Scientist: A glutamate stands out on the helical face of this target, with residues from both CDR1 and CDR2 of our nanobody gathered around it. The target is a lysozyme inhibitor LprI-like N-terminal domain-containing protein from Pseudomonadota.

The target sequence is: MIRTYLAAAFLALLPVPGLAQSCDGYTQLEMSFCAKDRWAVADDELNRLWRMVKPLADGQGHGAQLLQEQRDWLRRRDATCEPELSGGGSAAPMTYWFCMEEMTAARNTALRARLP

The starting nanobody is: QVQLQESGGGLVQAGGSLRLSCTASGRTSSIYVTGWFRQAPGKDREFVAAITWRRGFTDNAGSVKGRFTISRDNAKNTVYLQMNSLKPEDTAVYYCAAEEFNRATGRLELAYWGQGTQVTVSS

Predicted starting complex, target first:
Amino acid sequence: MIRTYLAAAFLALLPVPGLAQSCDGYTQLEMSFCAKDRWAVADDELNRLWRMVKPLADGQGHGAQLLQEQRDWLRRRDATCEPELSGGGSAAPMTYWFCMEEMTAARNTALRARLP
Amino acid sequence: QVQLQESGGGLVQAGGSLRLSCTASGRTSSIYVTGWFRQAPGKDREFVAAITWRRGFTDNAGSVKGRFTISRDNAKNTVYLQMNSLKPEDTAVYYCAAEEFNRATGRLELAYWGQGTQVTVSS
Repeated sequence: MIRTYLAAAFLALLPVPGLAQSCDGYTQLEMSFCAKDRWAVADDELNRLWRMVKPLADGQGHGAQLLQEQRDWLRRRDATCEPELSGGGSAAPMTYWFCMEEMTAARNTALRARLP
Repeated sequence: QVQLQESGGGLVQAGGSLRLSCTASGRTSSIYVTGWFRQAPGKDREFVAAITWRRGFTDNAGSVKGRFTISRDNAKNTVYLQMNSLKPEDTAVYYCAAEEFNRATGRLELAYWGQGTQVTVSS
């Protein structure tokens, strides 16, 4: 019997830092770090989109309005998510970072739609 | 994979209301964000509103803020768009679209689109 080994698949086992990881099955401390990493990916996407969307809006004469909308959104994000930290339990950092990630995801959908 | 079906479109007089539904079927657990988009004849498609499935956070386009409300019913795998105070400018084909994570990049991508439902607002 001839057996073929496919060793190349082992290179896919290493996660790339900062990319999406499953947060399932971890302790609450580990899930807090996992959630923060997922927020960081969403925040990086937000900044990438902003660098493309803001100049387009400036050229259309809408840049100041867009900037005000973004600042208002940042305040709403913080006001919505910061109370998660005041809950005081061991889950508070986890729920905070998931809140931050989710709000950022919804905003990225809105910004992505402004690109041609 | 995932299929999206819009419903609830139709003809309505200015000032009226409509409620659109977007029902997802298939492997819906992968969906993270669902949004409504619209396209009027001869114009580019534009964003209307988005909602996250887990906590229901929303974001609305400025042009519909205060008039349109997005919501979800997770038990029915359905996202709704309640449209009030409709104007002739709201006339368009309305599409729902769903985003899932691309595991290689960690970013959300528009992966699934519905076929669209016509909304016509007469003056």

Numbering runs sequentially along each chain, with no antibody scheme. How does the nanobody sit?

Colleague: All the structures and binding changes here are computed predictions, not measurements. Your glutamate is the target's Glu102, touched by the binder's Tyr32, Thr52, Arg54, Arg55 and Phe57. Binder framework residues lie over the target's Thr109, Ala110 and Ala113, while CDR3 reaches its Arg38, Glu45 and Arg112. We compare each candidate with the parent, the best design so far.

Scientist: What happens with R54L and D59G, both in CDR2?

Colleague: Predicted binding is much weaker. In the parent, Arg54 lies against the target's Phe98 and Glu102, and Asp59 forms salt bridges with its Arg76 and Arg107. Removing those complementary charges could be costly, but the candidate has no reliable pose, and I can't separate the mutations.

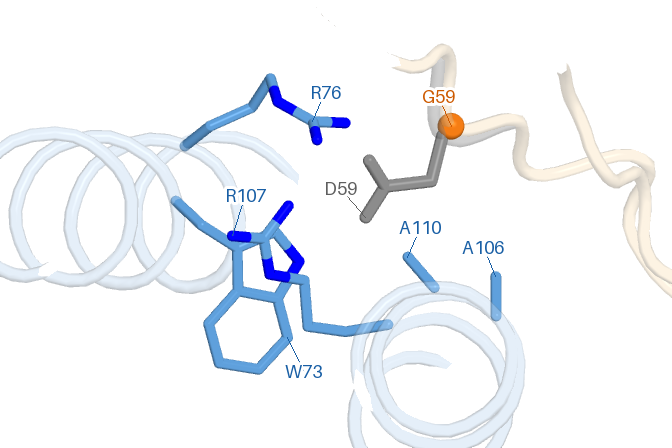
D59G overlaid on the parent's pose near target Arg76 and Arg107, with the old side chain gray, the new orange and target residues blue. Throughout, dashed lines are the polar contacts of just the one model drawn; a bond that most other predictions lack is treated as absent in the text.

Scientist: And A50R with G56R, in the same loop?

Colleague: That scores far below the parent. The binder's Ala50 rests on the target's Thr109, and Gly56 just grazes its Glu102. Long arginines may not fit where such small residues sit, though the model can't place this candidate well enough to show it.

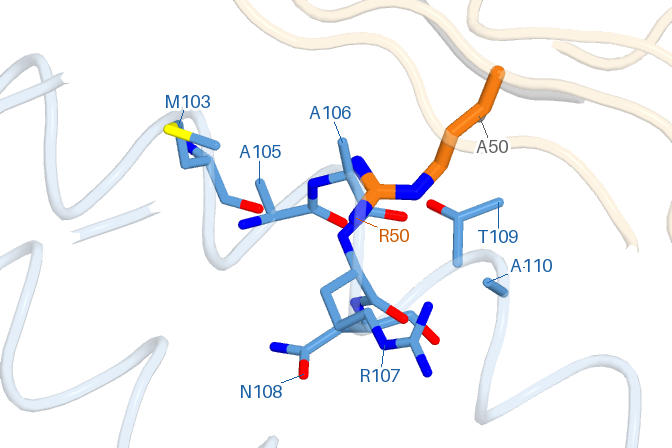
A50R overlaid on the parent's pose, with target Ala106, Thr109 and Ala110.

Scientist: How about Y32L in CDR1 with R107K in CDR3?

Colleague: Predicted affinity is much lower, and the pose is uncertain. The parent's Tyr32 hydrogen-bonds to the target's Glu101 and covers Glu101, Glu102 and Ala105, while the binder's Arg107 pairs with target Glu45. Lysine keeps the charge, whereas leucine gives up the ring and hydroxyl. I suspect the leucine more, but that is only chemical reasoning.

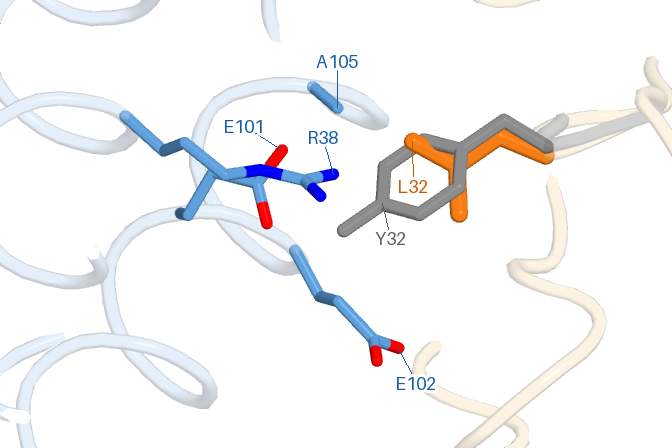
Y32L with target Arg38, Glu101, Glu102 and Ala105.

Scientist: What does D59E do alone?

Colleague: Predicted binding is improved. Glu59 keeps the salt bridges to the target's Arg76 and Arg107, gains a hydrogen bond to its Trp73 and touches its Ala110. The extra methylene seems to carry the charge farther into this patch. The binder's Phe37 loses contact with target Ala113, and its Thr58 loses a backbone hydrogen bond to Arg76, but this becomes the parent.

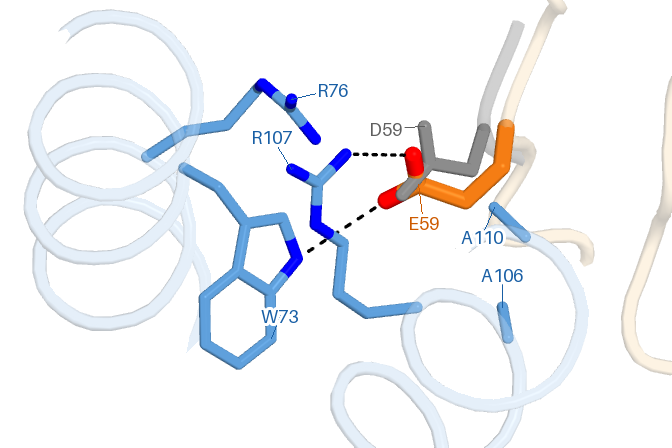
D59E with target Trp73, Arg76, Arg107 and Ala110.

Scientist: Suppose we add Y32F and, in CDR3, L108E.

Colleague: Predicted binding is greatly reduced. In this parent, Tyr32 hydrogen-bonds to the target's Arg38 and Glu101, whereas Phe32 touches only its Ala105. The binder's Leu108 also rests on Ala105, but Glu108 merely brushes target Glu45 and Arg112. A salt bridge from binder Arg54 to Glu102 goes too. Nonpolar cover over Ala105 may matter, though neither mutation can be blamed individually.

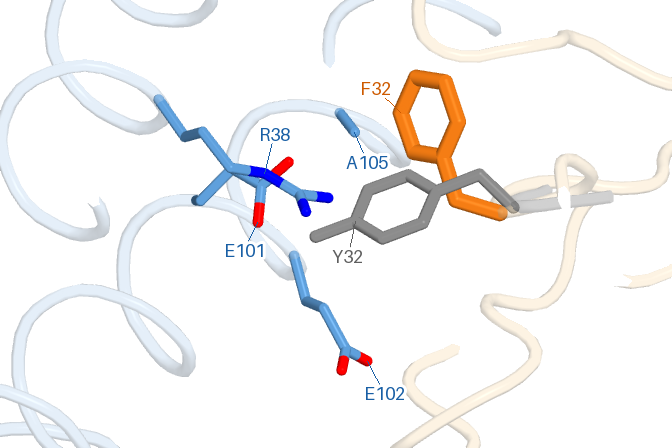
Y32F with target Arg38, Glu101 and Ala105.

Scientist: What about V33I in CDR1, together with T52H and E59G?

Colleague: The candidate scores far below the parent, with no dependable pose. Val33 sits on the target's Ala105, and Thr52 hydrogen-bonds to its Glu102 beside Ala106. The mutations add bulk at those close contacts and remove the acid facing the target's arginines. Any of that could contribute.

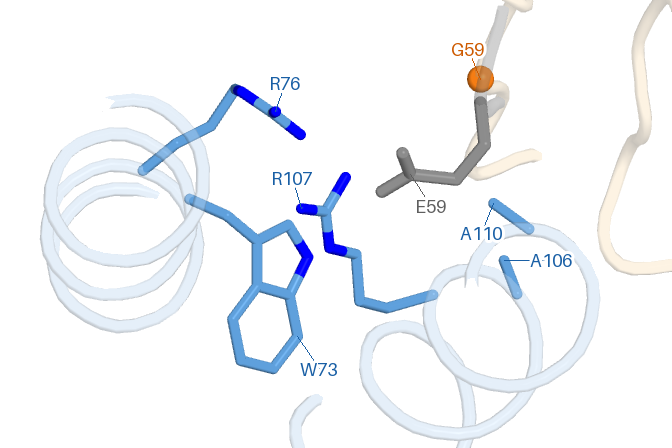
E59G overlaid on the parent's pose, with target Trp73, Arg76 and Arg107.

Scientist: And T52Y by itself?

Colleague: Predicted affinity is far lower. Threonine offers the target's Glu102 a hydroxyl on a short side chain tucked against Ala106. Tyrosine holds its hydroxyl beyond a large ring. No convincing pose emerges, so I can only infer that space is tight, which would also fit the histidine result.

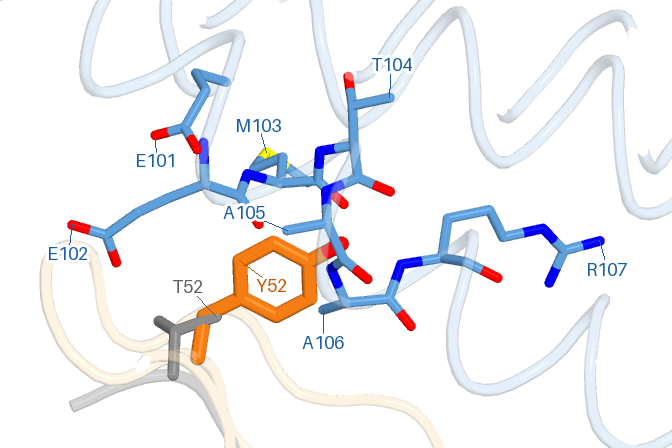
T52Y overlaid on the parent's pose, with target Glu102, Ala105 and Ala106.

Scientist: How do A50Q, G56H and R107Y fare together?

Colleague: Predicted binding is much weaker, again without a trustworthy pose. The binder's Ala50, against target Thr109, and Gly56, near target Glu102, both grow, as they do in the arginine candidate, so crowding is plausible. The binder also gives up the arginine that pairs with target Glu45, but the tyrosine's own effect can't be read here.

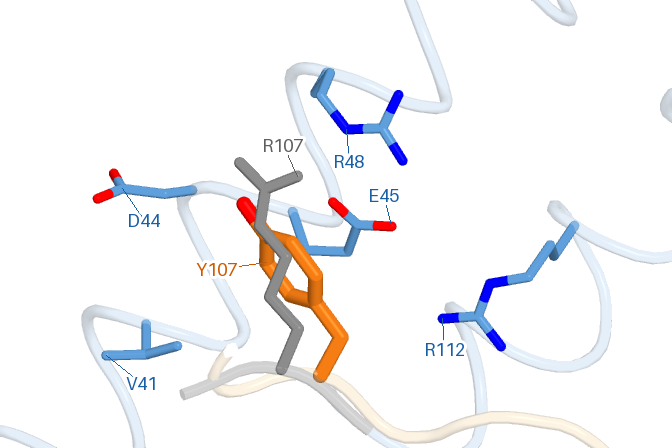
R107Y with target Val41, Asp44, Glu45 and Arg48.

Scientist: What if we combine Y32F with E59D?

Colleague: Predicted binding is sharply reduced. Phe32 lies against the target's Glu101, Glu102 and Ala105, but can't make tyrosine's hydrogen bonds to Arg38 and Glu101. Asp59 keeps the salt bridge to target Arg107 while losing Arg76, Trp73 and Ala110. Polar contacts thin out in separate places, and their combined loss may explain the drop.

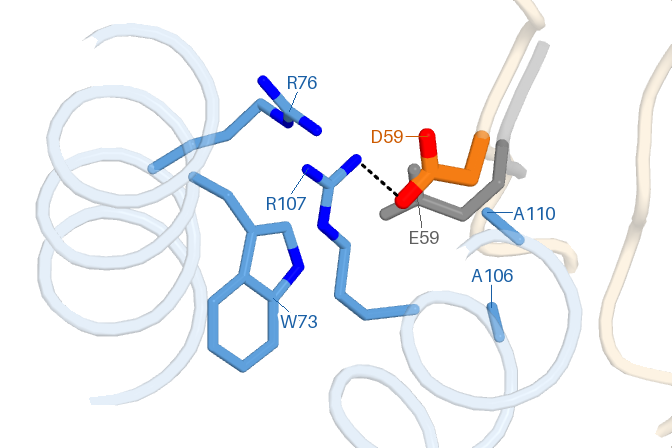
E59D with target Trp73, Arg76, Arg107 and Ala110.

Scientist: And R103S with R107Y, both in CDR3?

Colleague: Predicted affinity is higher. The binder's Arg107 pairs with target Glu45, but also sits near the like-charged Arg48. Tyr107 instead lies on the target's Val41 and Glu45 and hydrogen-bonds to its Asp44. A neutral ring may suit that mixed surface better. The binder's Arg103 only skims target Pro17 and Gln21, and Ser103 makes no lasting contact. Although binder Arg54 loses its salt bridge to Glu102, both mutations go forward and share the credit.

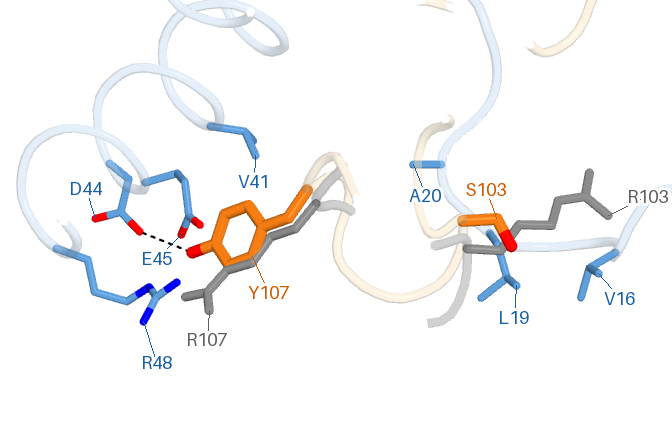
R107Y and R103S with target Leu19, Val41, Asp44, Glu45 and Arg48.

Scientist: What about changing those positions again, with S103N and Y107S?

Colleague: That scores below the new parent. Ser107 hardly reaches the target's Val41 and loses Asp44 and Glu45, while Asn103 only brushes its Gln21. Binder Arg54 gains a backbone hydrogen bond to Glu102, yet the lost tyrosine contacts probably count for more.

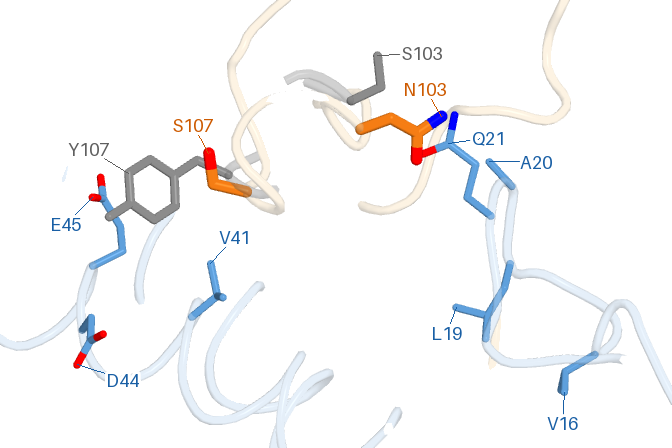
Y107S and S103N with target Gln21, Val41, Asp44 and Glu45.

Scientist: What does A104R do in CDR3?

Colleague: Predicted binding is essentially unchanged. Neither alanine nor arginine keeps a steady contact with the target, so the position probably faces mostly solvent. The parent stays.

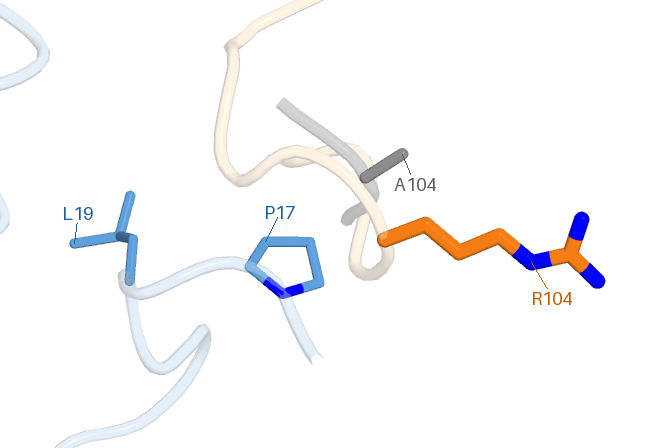
A104R with target Pro17 and Leu19.

Scientist: How about Y32W, R54Y and F101Y, one in each CDR?

Colleague: Predicted binding is much weaker, and the pose shifts. Trp32 touches the target's Glu101 but loses tyrosine's hydrogen bond and its contacts with Glu102 and Ala105. The binder's Tyr101 stays on target Arg38, as phenylalanine does, and hydrogen-bonds to Glu101. Tyr54 makes a backbone hydrogen bond to Glu102, where Arg54 makes only light contact. The bigger rings may unseat the nanobody despite those new bonds, but I can't single one out.

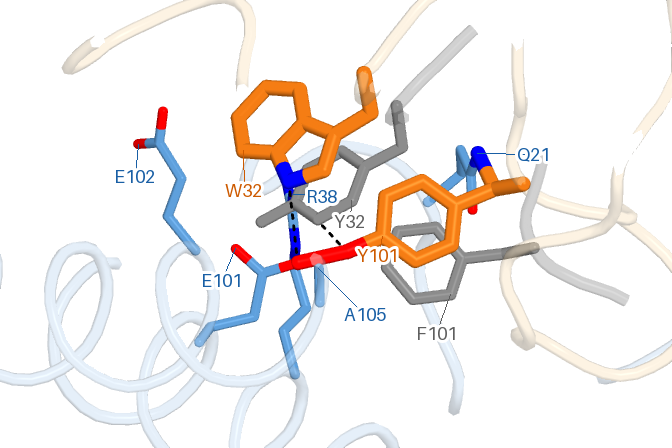
Y32W and F101Y with target Arg38, Glu101, Glu102 and Ala105.

Scientist: And E59D alone on this parent?

Colleague: Predicted affinity is lower. Asp59 retains the salt bridges to the target's Arg76 and Arg107 but loses the hydrogen bond to its Trp73. Elsewhere, the binder's Thr58 regains its bond to Arg76, while Thr52 and Arg55 lose contact with target Ala106 and Cys99, respectively. Glutamate's advantage here may lie in reaching Trp73.

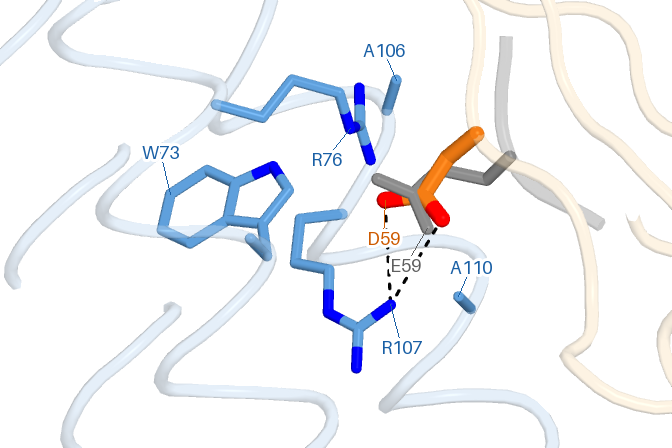
E59D with target Trp73, Arg76 and Arg107.

Scientist: What if E59D comes with E99D and L108W in CDR3?

Colleague: Predicted binding is reduced. Asp59 loses the target's Trp73 and Arg76. The binder's Glu99 hydrogen-bonds to target Thr109 and pairs with Arg112, but Asp99 holds neither, presumably being too short. Trp108 trades leucine's contact with Ala105 for a backbone hydrogen bond to Arg112. Since E59D alone also lowers the prediction, the cost of the others is unclear.

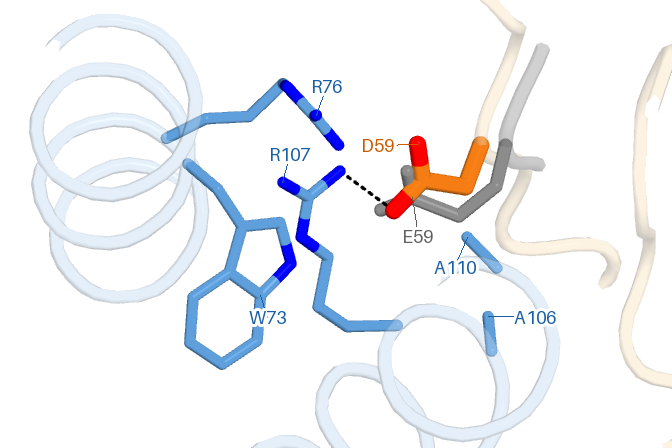
E59D with target Trp73, Arg76, Ala106 and Arg107.

Scientist: How about R55G in CDR2, with A104R and L108V?

Colleague: Predicted binding is stronger, and this becomes the parent. Gly55 keeps the backbone hydrogen bond to the target's Glu102 but gives up arginine's bond to the Thr95 backbone and its packing on Cys99 and Glu102. Arg104 grazes target Leu19, and Val108 leaves Ala105, just brushing Arg112. The binder's Val33, Phe47 and Arg54 gain contact with target Ala105, Thr109 and Phe98, respectively, while Phe47, Thr52 and Phe57 lose contacts elsewhere. These exchanges don't clearly explain the gain. Glycine may let the loop settle, but no candidate isolates it.

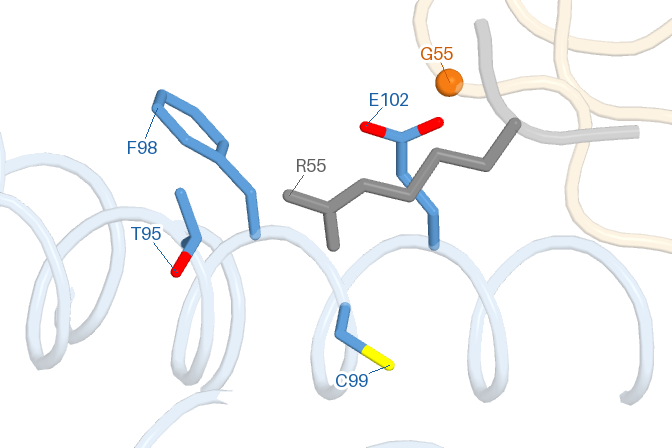
R55G with target Thr95, Phe98, Cys99 and Glu102.

Scientist: And Y32L with A50G?

Colleague: It scores far below the parent. Leu32 keeps the target's Ala105 but loses Glu101 entirely, and Gly50 no longer touches its Thr109. New packing by the binder's Val33, Phe47 and Phe57 doesn't compensate. Both mutations remove material from the interface, and either could leave a costly gap.

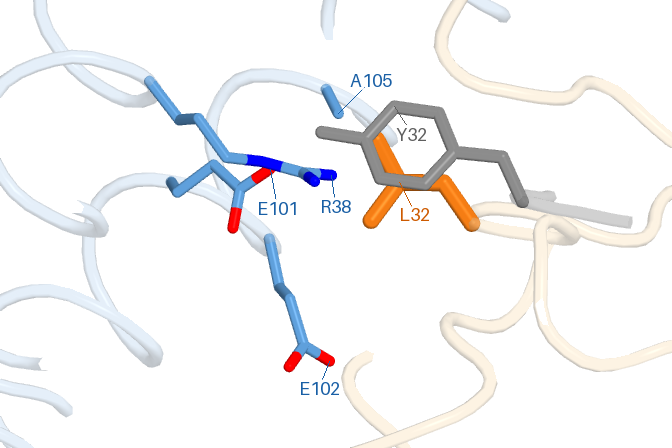
Y32L with target Glu101, Glu102 and Ala105.

Scientist: What does E59D do in this background?

Colleague: Predicted affinity is about the same, so Glu59 stays. Either acid pairs with the target's Arg76 and Arg107 and rests against its Ala106. In this parent Glu59 has no hydrogen bond to Trp73 to lose, which fits the idea that its extra length helps when it makes that contact.

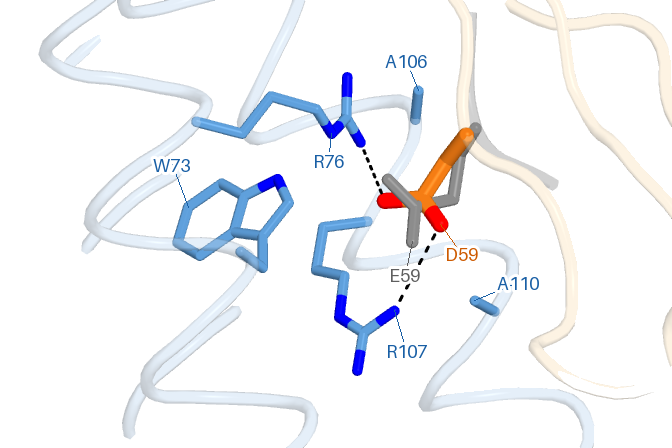
E59D with target Trp73, Arg76, Ala106 and Arg107.

Scientist: And Y32F on its own?

Colleague: Predicted binding is roughly unchanged, and the parent stays. Phe32 loses the hydrogen bond to the target's Glu101 but still covers Glu101 and Ala105, and adds Glu102. The binder's Phe57 and Phe101 pick up target Thr80 and Arg38, while its Arg54 moves near the like-charged Arg38. The ring seems to matter more than the hydroxyl here, so the earlier drops involving Y32F may depend on the accompanying mutations or the parent.

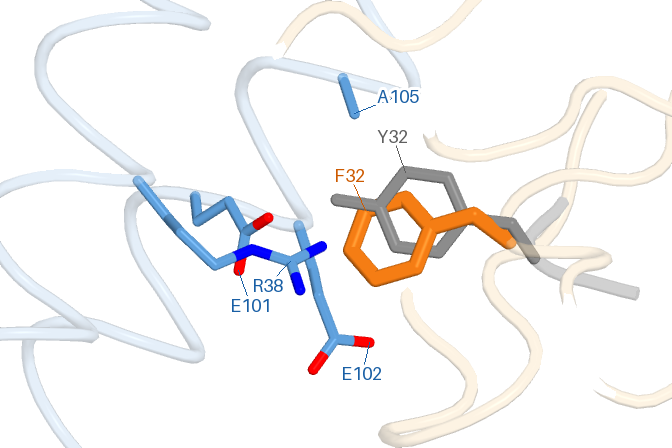
Y32F with target Arg38, Glu101, Glu102 and Ala105.

Scientist: Which design is best overall?

Colleague: The one carrying R55G, D59E, R103S, A104R, R107Y and L108V. Its predicted binding is much stronger than the starting nanobody's, and its interface is modelled with confidence.

Its sequence is: QVQLQESGGGLVQAGGSLRLSCTASGRTSSIYVTGWFRQAPGKDREFVAAITWRGGFTENAGSVKGRFTISRDNAKNTVYLQMNSLKPEDTAVYYCAAEEFNSRTGYVELAYWGQGTQVTVSS

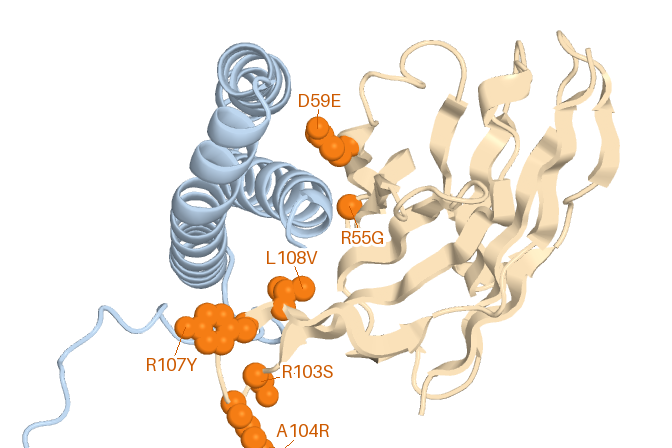
The final complex, with the target pale blue, the binder pale orange and side chains that differ from the start as orange spheres.

Scientist: So what does this target want from a binder?

Colleague: The predictions favor a close fit along the helix running from the target's Phe98 to Ala113. Its Glu102 is held by the binder's Thr52, Arg54 and Gly55 backbone, with Phe57 alongside. Binder position 32 suits tyrosine, or phenylalanine in the final background, over target Glu101 and Ala105. Compact Val33 and Ala50, with framework Phe37 and Phe47, cover the helix's small side chains.

Around that core, they favor an acid at binder position 59 facing target Arg76 and Arg107, with glutamate matching or beating aspartate. Binder Glu99 reaches target Thr109 and Arg112. Tyrosine is favored at binder position 107, although its contacts around target Val41 aren't evident in the final model, and position 104 appears tolerant.

The clearest thing to avoid is a large ring at binder position 52. Enlarging positions 50 and 56, putting glycine at 50 or 59, and using leucine or tryptophan at 32 also look unfavorable, though that evidence comes only from combined mutations.